Our target is PLAT domain-containing protein 3 from Arabidopsis thaliana.

Here is its sequence: MSLRLYDSYGQDAVISDLVSWGGLMGPFHDYFERGNLDIFSGLGSCLSGPVCAMNLTSDGSGDHHGWYCNYVEVTMSESRRRSCSQEKFEVEQWLARDASPYEL

And here is our starting minibinder: GKHNNKNSFIFFIMPSKKLSKKMKRKAKKVRKGKDKILEEAYDIVEKLAEEEGLSEDERIRRLHRIFVRKMRRFLKSQ

Computed backbone of the complex, before any changes:
């Protein structure tokens, strides 16, 4: 699974593989499985403003033909203490190989 | 962009199930724990920066390392 975040200034943050980039669950956790809560954290490109759009793409790599994504909640924090960008993208669809992007 | 000049610390919560009361409560607990742990990590890094004069890259890397360590412990206890 890959993810791209956008701000309104044309900047983006790209994550090519969420699990390897920042999966925080235990070593036996099945990411992107029905009924699971997946948590990720990592470093990424800095945005110039609050995140306003997201592209979530299945790369077709995995044992499933698709998985249901309820929502994606994202928090972006910078090195200094200030208002973090927190956004919730209501996805509510099955993401399969070649699934369409989701935007706000 | 594979340059390492400026980075953001990015955190995701992704439930893979329709909104159930149990899933909503679990996700809410994680978000609240994340908020508390992030505050703690900032407090630690701000003290280090005052004492050592950390670069922006050092700040974000230290912040994230502390956050991840605390967050993993929190998730394991849930």
């Amino acid at each position: 699974m890959s993810l791209r975040l956008y701000d309104s200034y044309g900047q983006d943050a790209v994550i090519s593989d969420l699990v390897s980039w920042g999966g925080l669950m235990g070593p036996f956790h099945d990411y992107f499985e029905r009924g699971n809560l997946d948590i990720f954290s990592g470093l990424g490109s800095c945005l110039s403003g609050p995140v306003c759009a997201m592209n979530l793409t299945s790369d077709g790599s995995g044992d499933h033909h698709g998985w249901y994504c309820n929502y994606v909640e994202v928090t972006m924090s910078e090195s200094r203490r200030r208002s973090c960008s927190q956004e919730k993208f209501e996805v509510e669809q099955w993401l399969a190989r070649d699934a369409s992007p989701y935007e706000l | 962009g594979k340059h390492n000049n400026k980075n953001s610390f990015i955190f995701f919560i992704m439930p893979s199930k329709k909104l159930s009361k149990k899933m909503k409560r679990k996700a809410k607990k994680v978000r609240k724990g994340k908020d508390k742990i992030l505050e703690e990590a900032y407090d630690i890094v701000e003290k280090l920066a005052e004492e050592e004069g950390l670069s922006e890259d050092e700040r974000i890397r230290r912040l994230h390392r502390i956050f991840v360590r605390k967050m993993r412990r929190f998730l394991k206890s849930q």

Every structure here is computed rather than measured, so take each effect on binding as a prediction.

## Trial 1

Given M14L+Y42M, predicted binding drops, so the starting design remains the current lead. On the binder's strand, leucine 14 keeps the backbone hydrogen bond to target D38 but trades target L18 for W67. In the binder's first helix, methionine 42 loses the tyrosine's hydrogen bonds to the target backbone at E78 and R80. Either swap could be responsible.

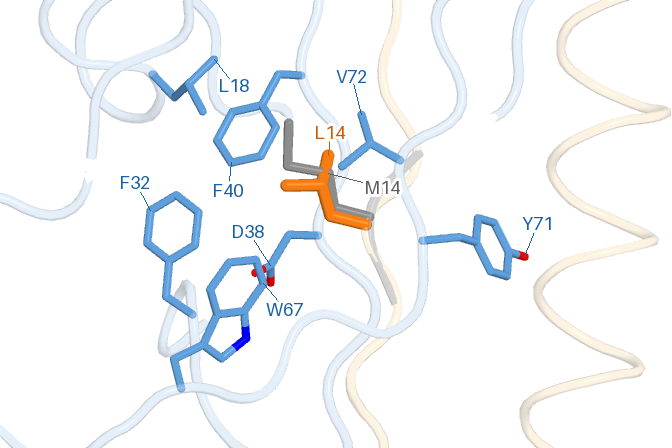
M14L near target L18, D38 and W67, with the old side chain gray, the new one orange and target residues blue. Throughout, dashed lines are the polar contacts of just the one model drawn; the text goes by what most predictions agree on, which may be fewer bonds.

## Trial 2

Once F9W+M14R+H64R is made, the binder is predicted to grip more tightly, and this becomes the current lead. Notice that its strand slips along the target by one residue. Binder F9 lay against target S77; W9 takes over from binder I10, filling a hydrophobic pocket lined by target L5, W21, V51 and M76. Binder F11 inherits the neighboring pocket from F12.

Binder R14 now pairs with the backbone of target N70 and Y71, while R64, in the second helix, loses the histidine's hydrogen bonds but stays against target G42 and L43. The new alignment may explain the gain, though we can't credit any single swap.

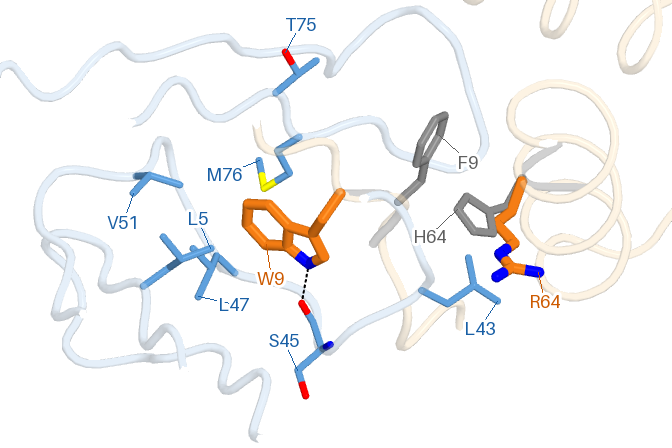
F9W and H64R among target L5, L43, V51 and M76.

## Trial 3

After W9F+P15A, we expect a loss in affinity. Binder F9 stays in the pocket but no longer reaches target V51 or V74, and it lacks the ring NH to bond with target S45. In the loop after the binder's strand, alanine gives up proline's contacts with target E33 and D38. Both sites lose something, and we can't divide the cost.

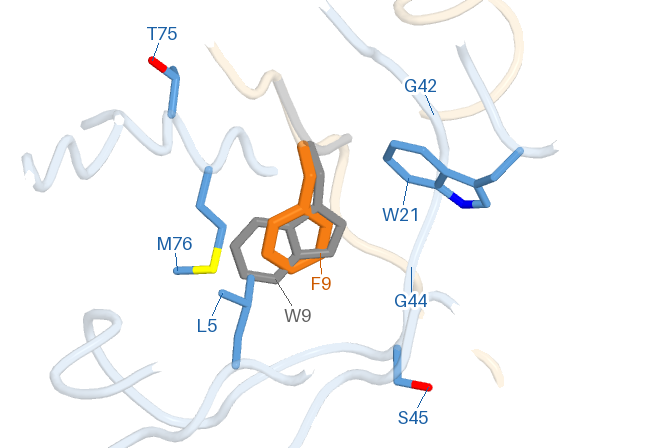
W9F beside target L5, W21, S45 and M76.

## Trial 4

We flag W9M+I60S for a large predicted loss of affinity. Binder M9 only grazes the target, giving up the burial that tryptophan had. In the second helix, S60 hydrogen-bonds to target S79 but loses isoleucine's snug fit against target E78 and S79. Leaving the pocket looks costly, although that swap isn't tested alone.

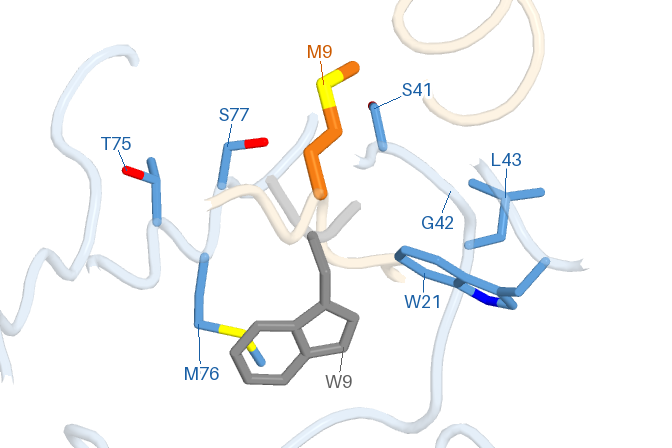
W9M with target W21, G42 and M76.

## Trial 5

Computationally, F12N+R14P compares unfavorably with the current lead. Binder N12 exchanges hydrophobic contact with target L37 and I39 for a hydrogen bond to target E73. At binder position 14, the backbone bonds to target N70 and Y71 disappear. Proline has no backbone NH to donate, which plausibly makes it a poor partner for a strand.

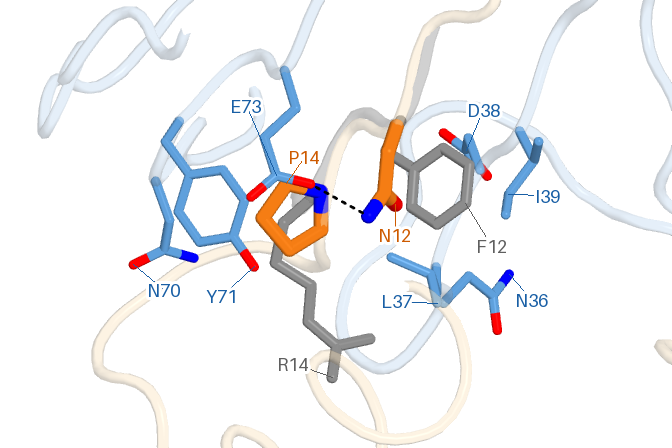
F12N and R14P alongside target L37, I39, N70, Y71 and E73.

## Trial 6

Given K6Y+W9F+F11L, predicted binding stays about level, and we keep the current lead. Near the start of the binder's strand, Y6 rests against target L43, which lysine only brushed. Binder F9 loses target V51 and V74, and L11 loses target L5, I15 and L18. Yet both pockets remain occupied, so either these smaller side chains suffice or the tyrosine compensates.

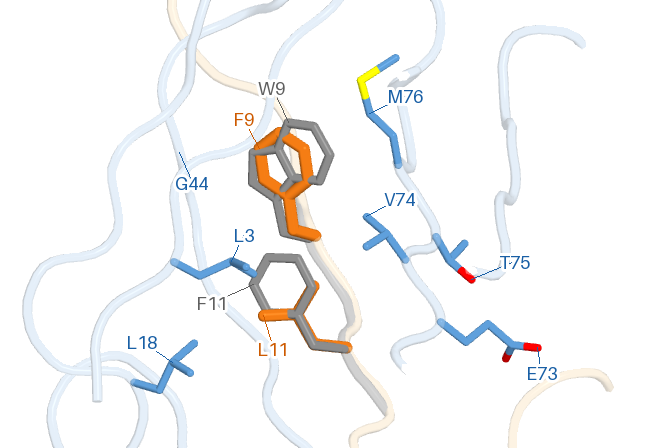
W9F and F11L among target L3, L18, V74 and M76.

## Trial 7

Once F11V+K17M is made, the modeled grip is far looser. Binder V11 still touches target L3 and F40 but falls short of the rest of the pocket, including W21 and V74, which leucine could reach. In the binder's loop, M17 loses target Y68 and bonds through its backbone to target N70. A reasonable inference is that valine leaves too much space empty.

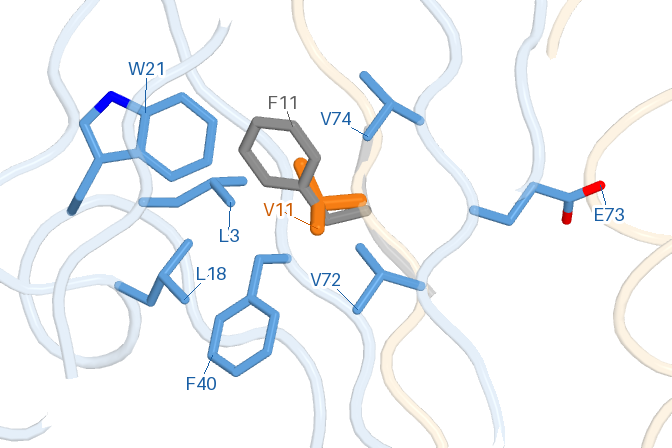
F11V with target L3, W21, F40 and V74.

## Trial 8

After F11L+R14M, the binder shows a slight predicted gain in affinity, and we carry both swaps forward. Binder L11 reaches less of the pocket than phenylalanine but holds target L3, W21, F40 and V74. Binder M14 gives up arginine's hydrogen bond to target N36 while keeping target L37, N70 and Y71. These contacts don't readily explain the small improvement.

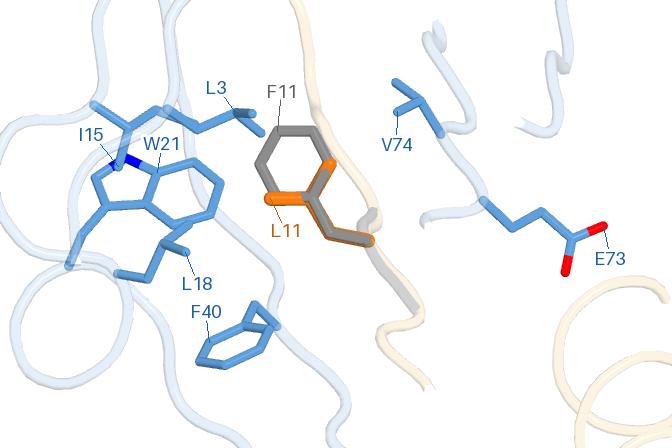
F11L surrounded by target L3, L18, W21, F40 and V74.

## Trial 9

S8N+I13N raises a flag for a predicted affinity loss. Both swaps lie on the binder's strand, and both add hydrogen bonds: N8 to target S41, and N13 to target D38. But isoleucine 13 nestled against target F40 and V72, and asparagine loses those contacts. The polar bonds probably fail to repay the lost hydrophobic burial.

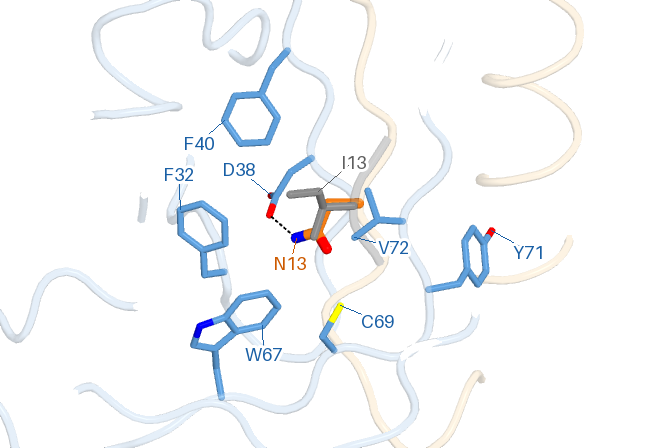
I13N near target D38, F40, W67 and V72.

## Trial 10

Computationally, the binder carrying N7S+M14L+R64H binds comparably to the current lead, which stays. Binder S7 preserves the backbone bond to target G44, L14 meets the same partners as methionine, and H64 remains against target G42 and L43 while adding S41. Similar contacts fit a similar result.

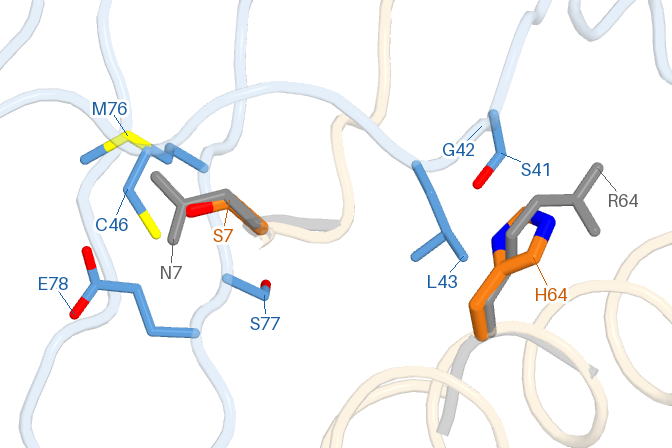
N7S and R64H with target S41, L43, C46 and M76.

## Trial 11

Given K34S+R59Q, predicted binding holds roughly steady, and neither swap is kept. In the binder's first helix, S34 loses lysine's hydrogen bonds to target T75 and Q86. In the second, Q59 loses contact with target S79 but removes a positive charge near target R80. These interactions may matter little, or their effects may cancel.

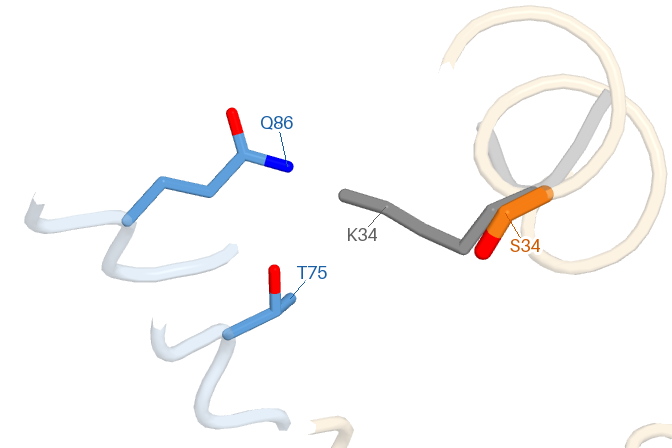
K34S opposite target T75 and Q86.

## Trial 12

With K17S+K34Y in place, we expect a looser grip. Binder S17 loses contact with target Y68, and Y34 replaces lysine's hydrogen bonds with one to target S77 while leaning on T75. The whole binder also shifts, and its N7 loses the backbone bond to target G44. The cost may therefore extend beyond the swapped sites.

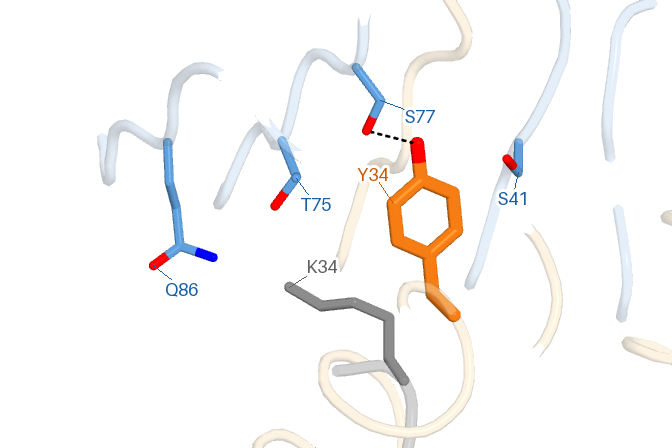
K34Y beside target T75, S77 and Q86.

## Trial 13

After N7F+W9L+Y42N, predicted affinity falls sharply. Binder F7 actually touches more of the target, including L47 and E78. But L9 keeps only target L5, W21 and M76 from the pocket lining, and N42 loses tyrosine's hold on target S77, E78 and R81. Extra contact at position 7 apparently cannot make up for removing those aromatic rings.

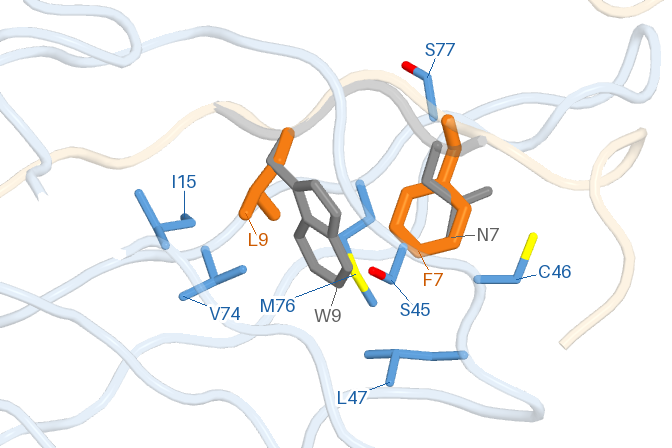
N7F and W9L among target C46, L47, V74 and M76.

## Trial 14

The flag on M14N+K17E+E46D is a predicted loss of affinity. Binder N14 keeps its backbone pairing but loses target L37. Binder E17 gains target W94 while dropping its bond to N70, and D46, in the first helix, forms a new salt bridge with target R81. Losing hydrophobic contact at position 14 may outweigh those additions.

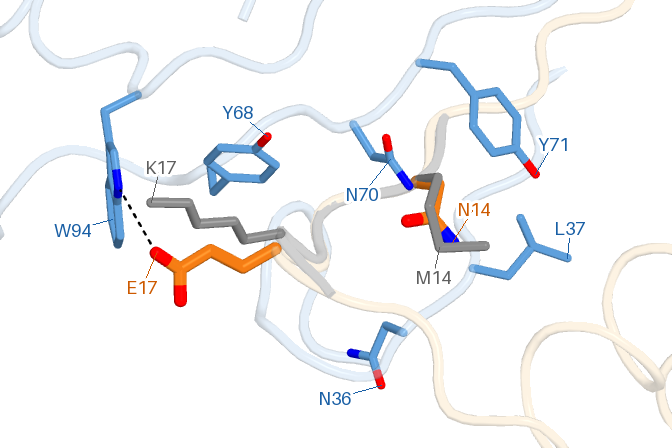
M14N and K17E near target L37, Y68, N70 and W94.

## Trial 15

Computationally, S16D+L38F+Y42M compares very unfavorably with the current lead. Binder D16 trades bonds to target G35 and N70 for one to Y68. In the first helix, F38 adds contact with target S77, while M42 leaves target S77, E78 and R81 for R82. Replacing binder Y42 again accompanies a loss, though again alongside other swaps.

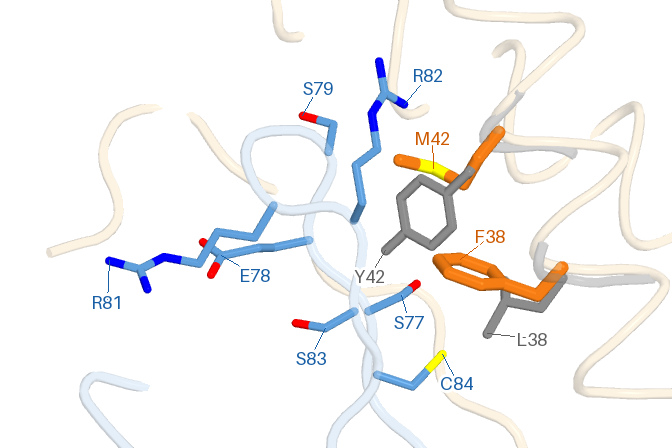
L38F and Y42M facing target S77, E78, R81, R82 and C84.

## Trial 16

Given N7W+K17I+I60Y, predicted binding drops steeply. Binder W7 loses the backbone bond to target G44, I17 moves from target Y68 to G35, and Y60 leaves target E78 and S79 for L43. The binder sits differently, and even its unchanged W9 loses target L5 and A13. Perhaps the added bulk can't fit without disturbing the strand.

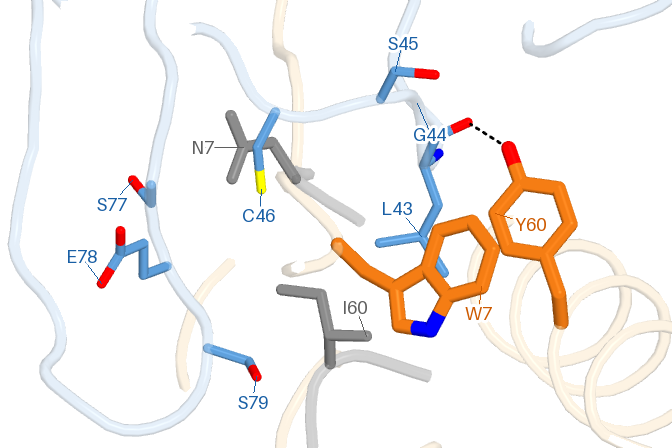
N7W and I60Y with target L43, G44, E78 and S79.

## Trial 17

Once M14I+E39R is made, the binder is expected to grip about as tightly as the current lead, so we keep neither swap. Binder I14 retains methionine's contacts with target L37, N70 and Y71, as leucine did. In the first helix, E39 had no lasting contact, and arginine only skims target R81.

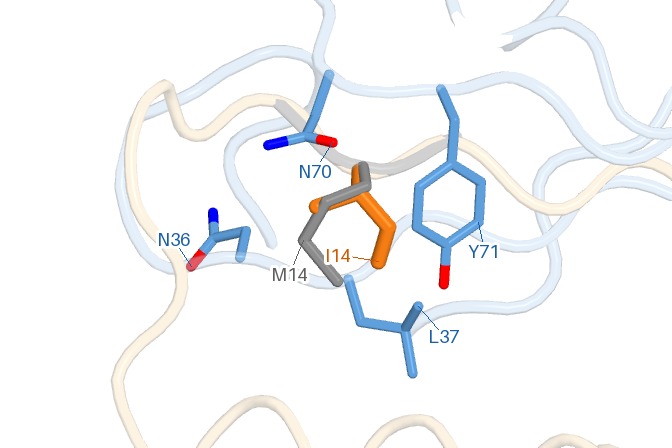
M14I next to target L37, N70 and Y71.

## Trial 18

After P15R+R31Y, we see a large loss in computed affinity. Binder R15 adds hydrogen bonds to the target's backbone but gives up target E33, along with proline's rigidity. In the first helix, Y31 bonds to target Y71 at the expense of the salt bridge to target E73. A floppier loop, the missing charge pair, or both could be the cause.

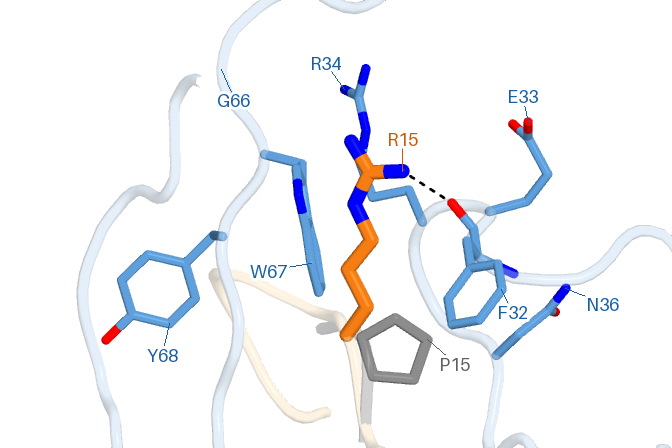
P15R among target F32, E33, N36 and W67.

## Trial 19

We flag K6Y+W9F for a predicted affinity gain, and it becomes the current lead. Binder Y6 keeps target G44 and adds L43, while F9 loses target V51 and V74 but stays in the pocket. Tyrosine's ring against the leucine may help. Notice, too, that this binder differs from the trial 6 variant only in having M14 instead of R14, which points to methionine as the better fit in this setting.

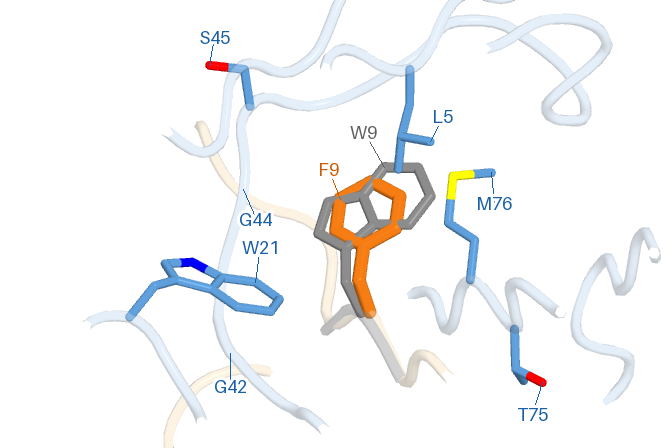
W9F near target L5, W21, G44 and M76.

## What this target wants

The trial 19 design is our best overall: GKHNNYNSFILFIMPSKKLSKKMKRKAKKVRKGKDKILEEAYDIVEKLAEEEGLSEDERIRRLRRIFVRKMRRFLKSQ

It differs from the start by just K6Y+F11L+H64R, yet is predicted to bind far better, with a confidently modeled interface. Binder positions 9 and 14 have their original residues back, but the shifted strand gives them different partners.

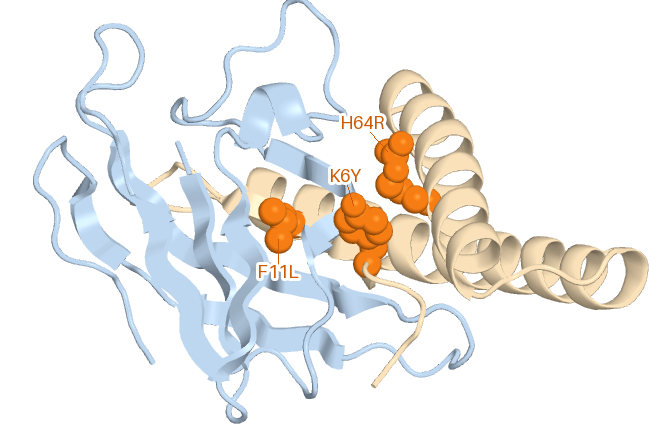
The final complex, with the target pale blue, the binder pale orange and side chains that differ from the start as orange spheres.

So what do the predictions favor? First, a binder strand that pairs with the target's backbone on both sides, along D38 to G44 and N70 to S77. On that strand, they favor an aromatic ring at position 9 for the pocket around target W21 and M76, leucine or phenylalanine at 11, and a hydrophobic residue such as isoleucine at 13. Methionine, leucine and isoleucine all serve at 14, and tyrosine at 6 may add support.

Around the strand, they favor keeping the binder's P15 and S16 in the loop, R31 opposite target E73, and Y42 and I60 against the target loop that begins at E78. Those preferences are inferred from combined swaps, so hold them loosely.

And they steer us away from small or nonaromatic side chains at binder position 9, valine at 11, asparagine at 13 or 14, proline within the strand, and bulky combinations that move the binder. In these models, a new hydrogen bond or salt bridge seldom makes up for lost hydrophobic contact.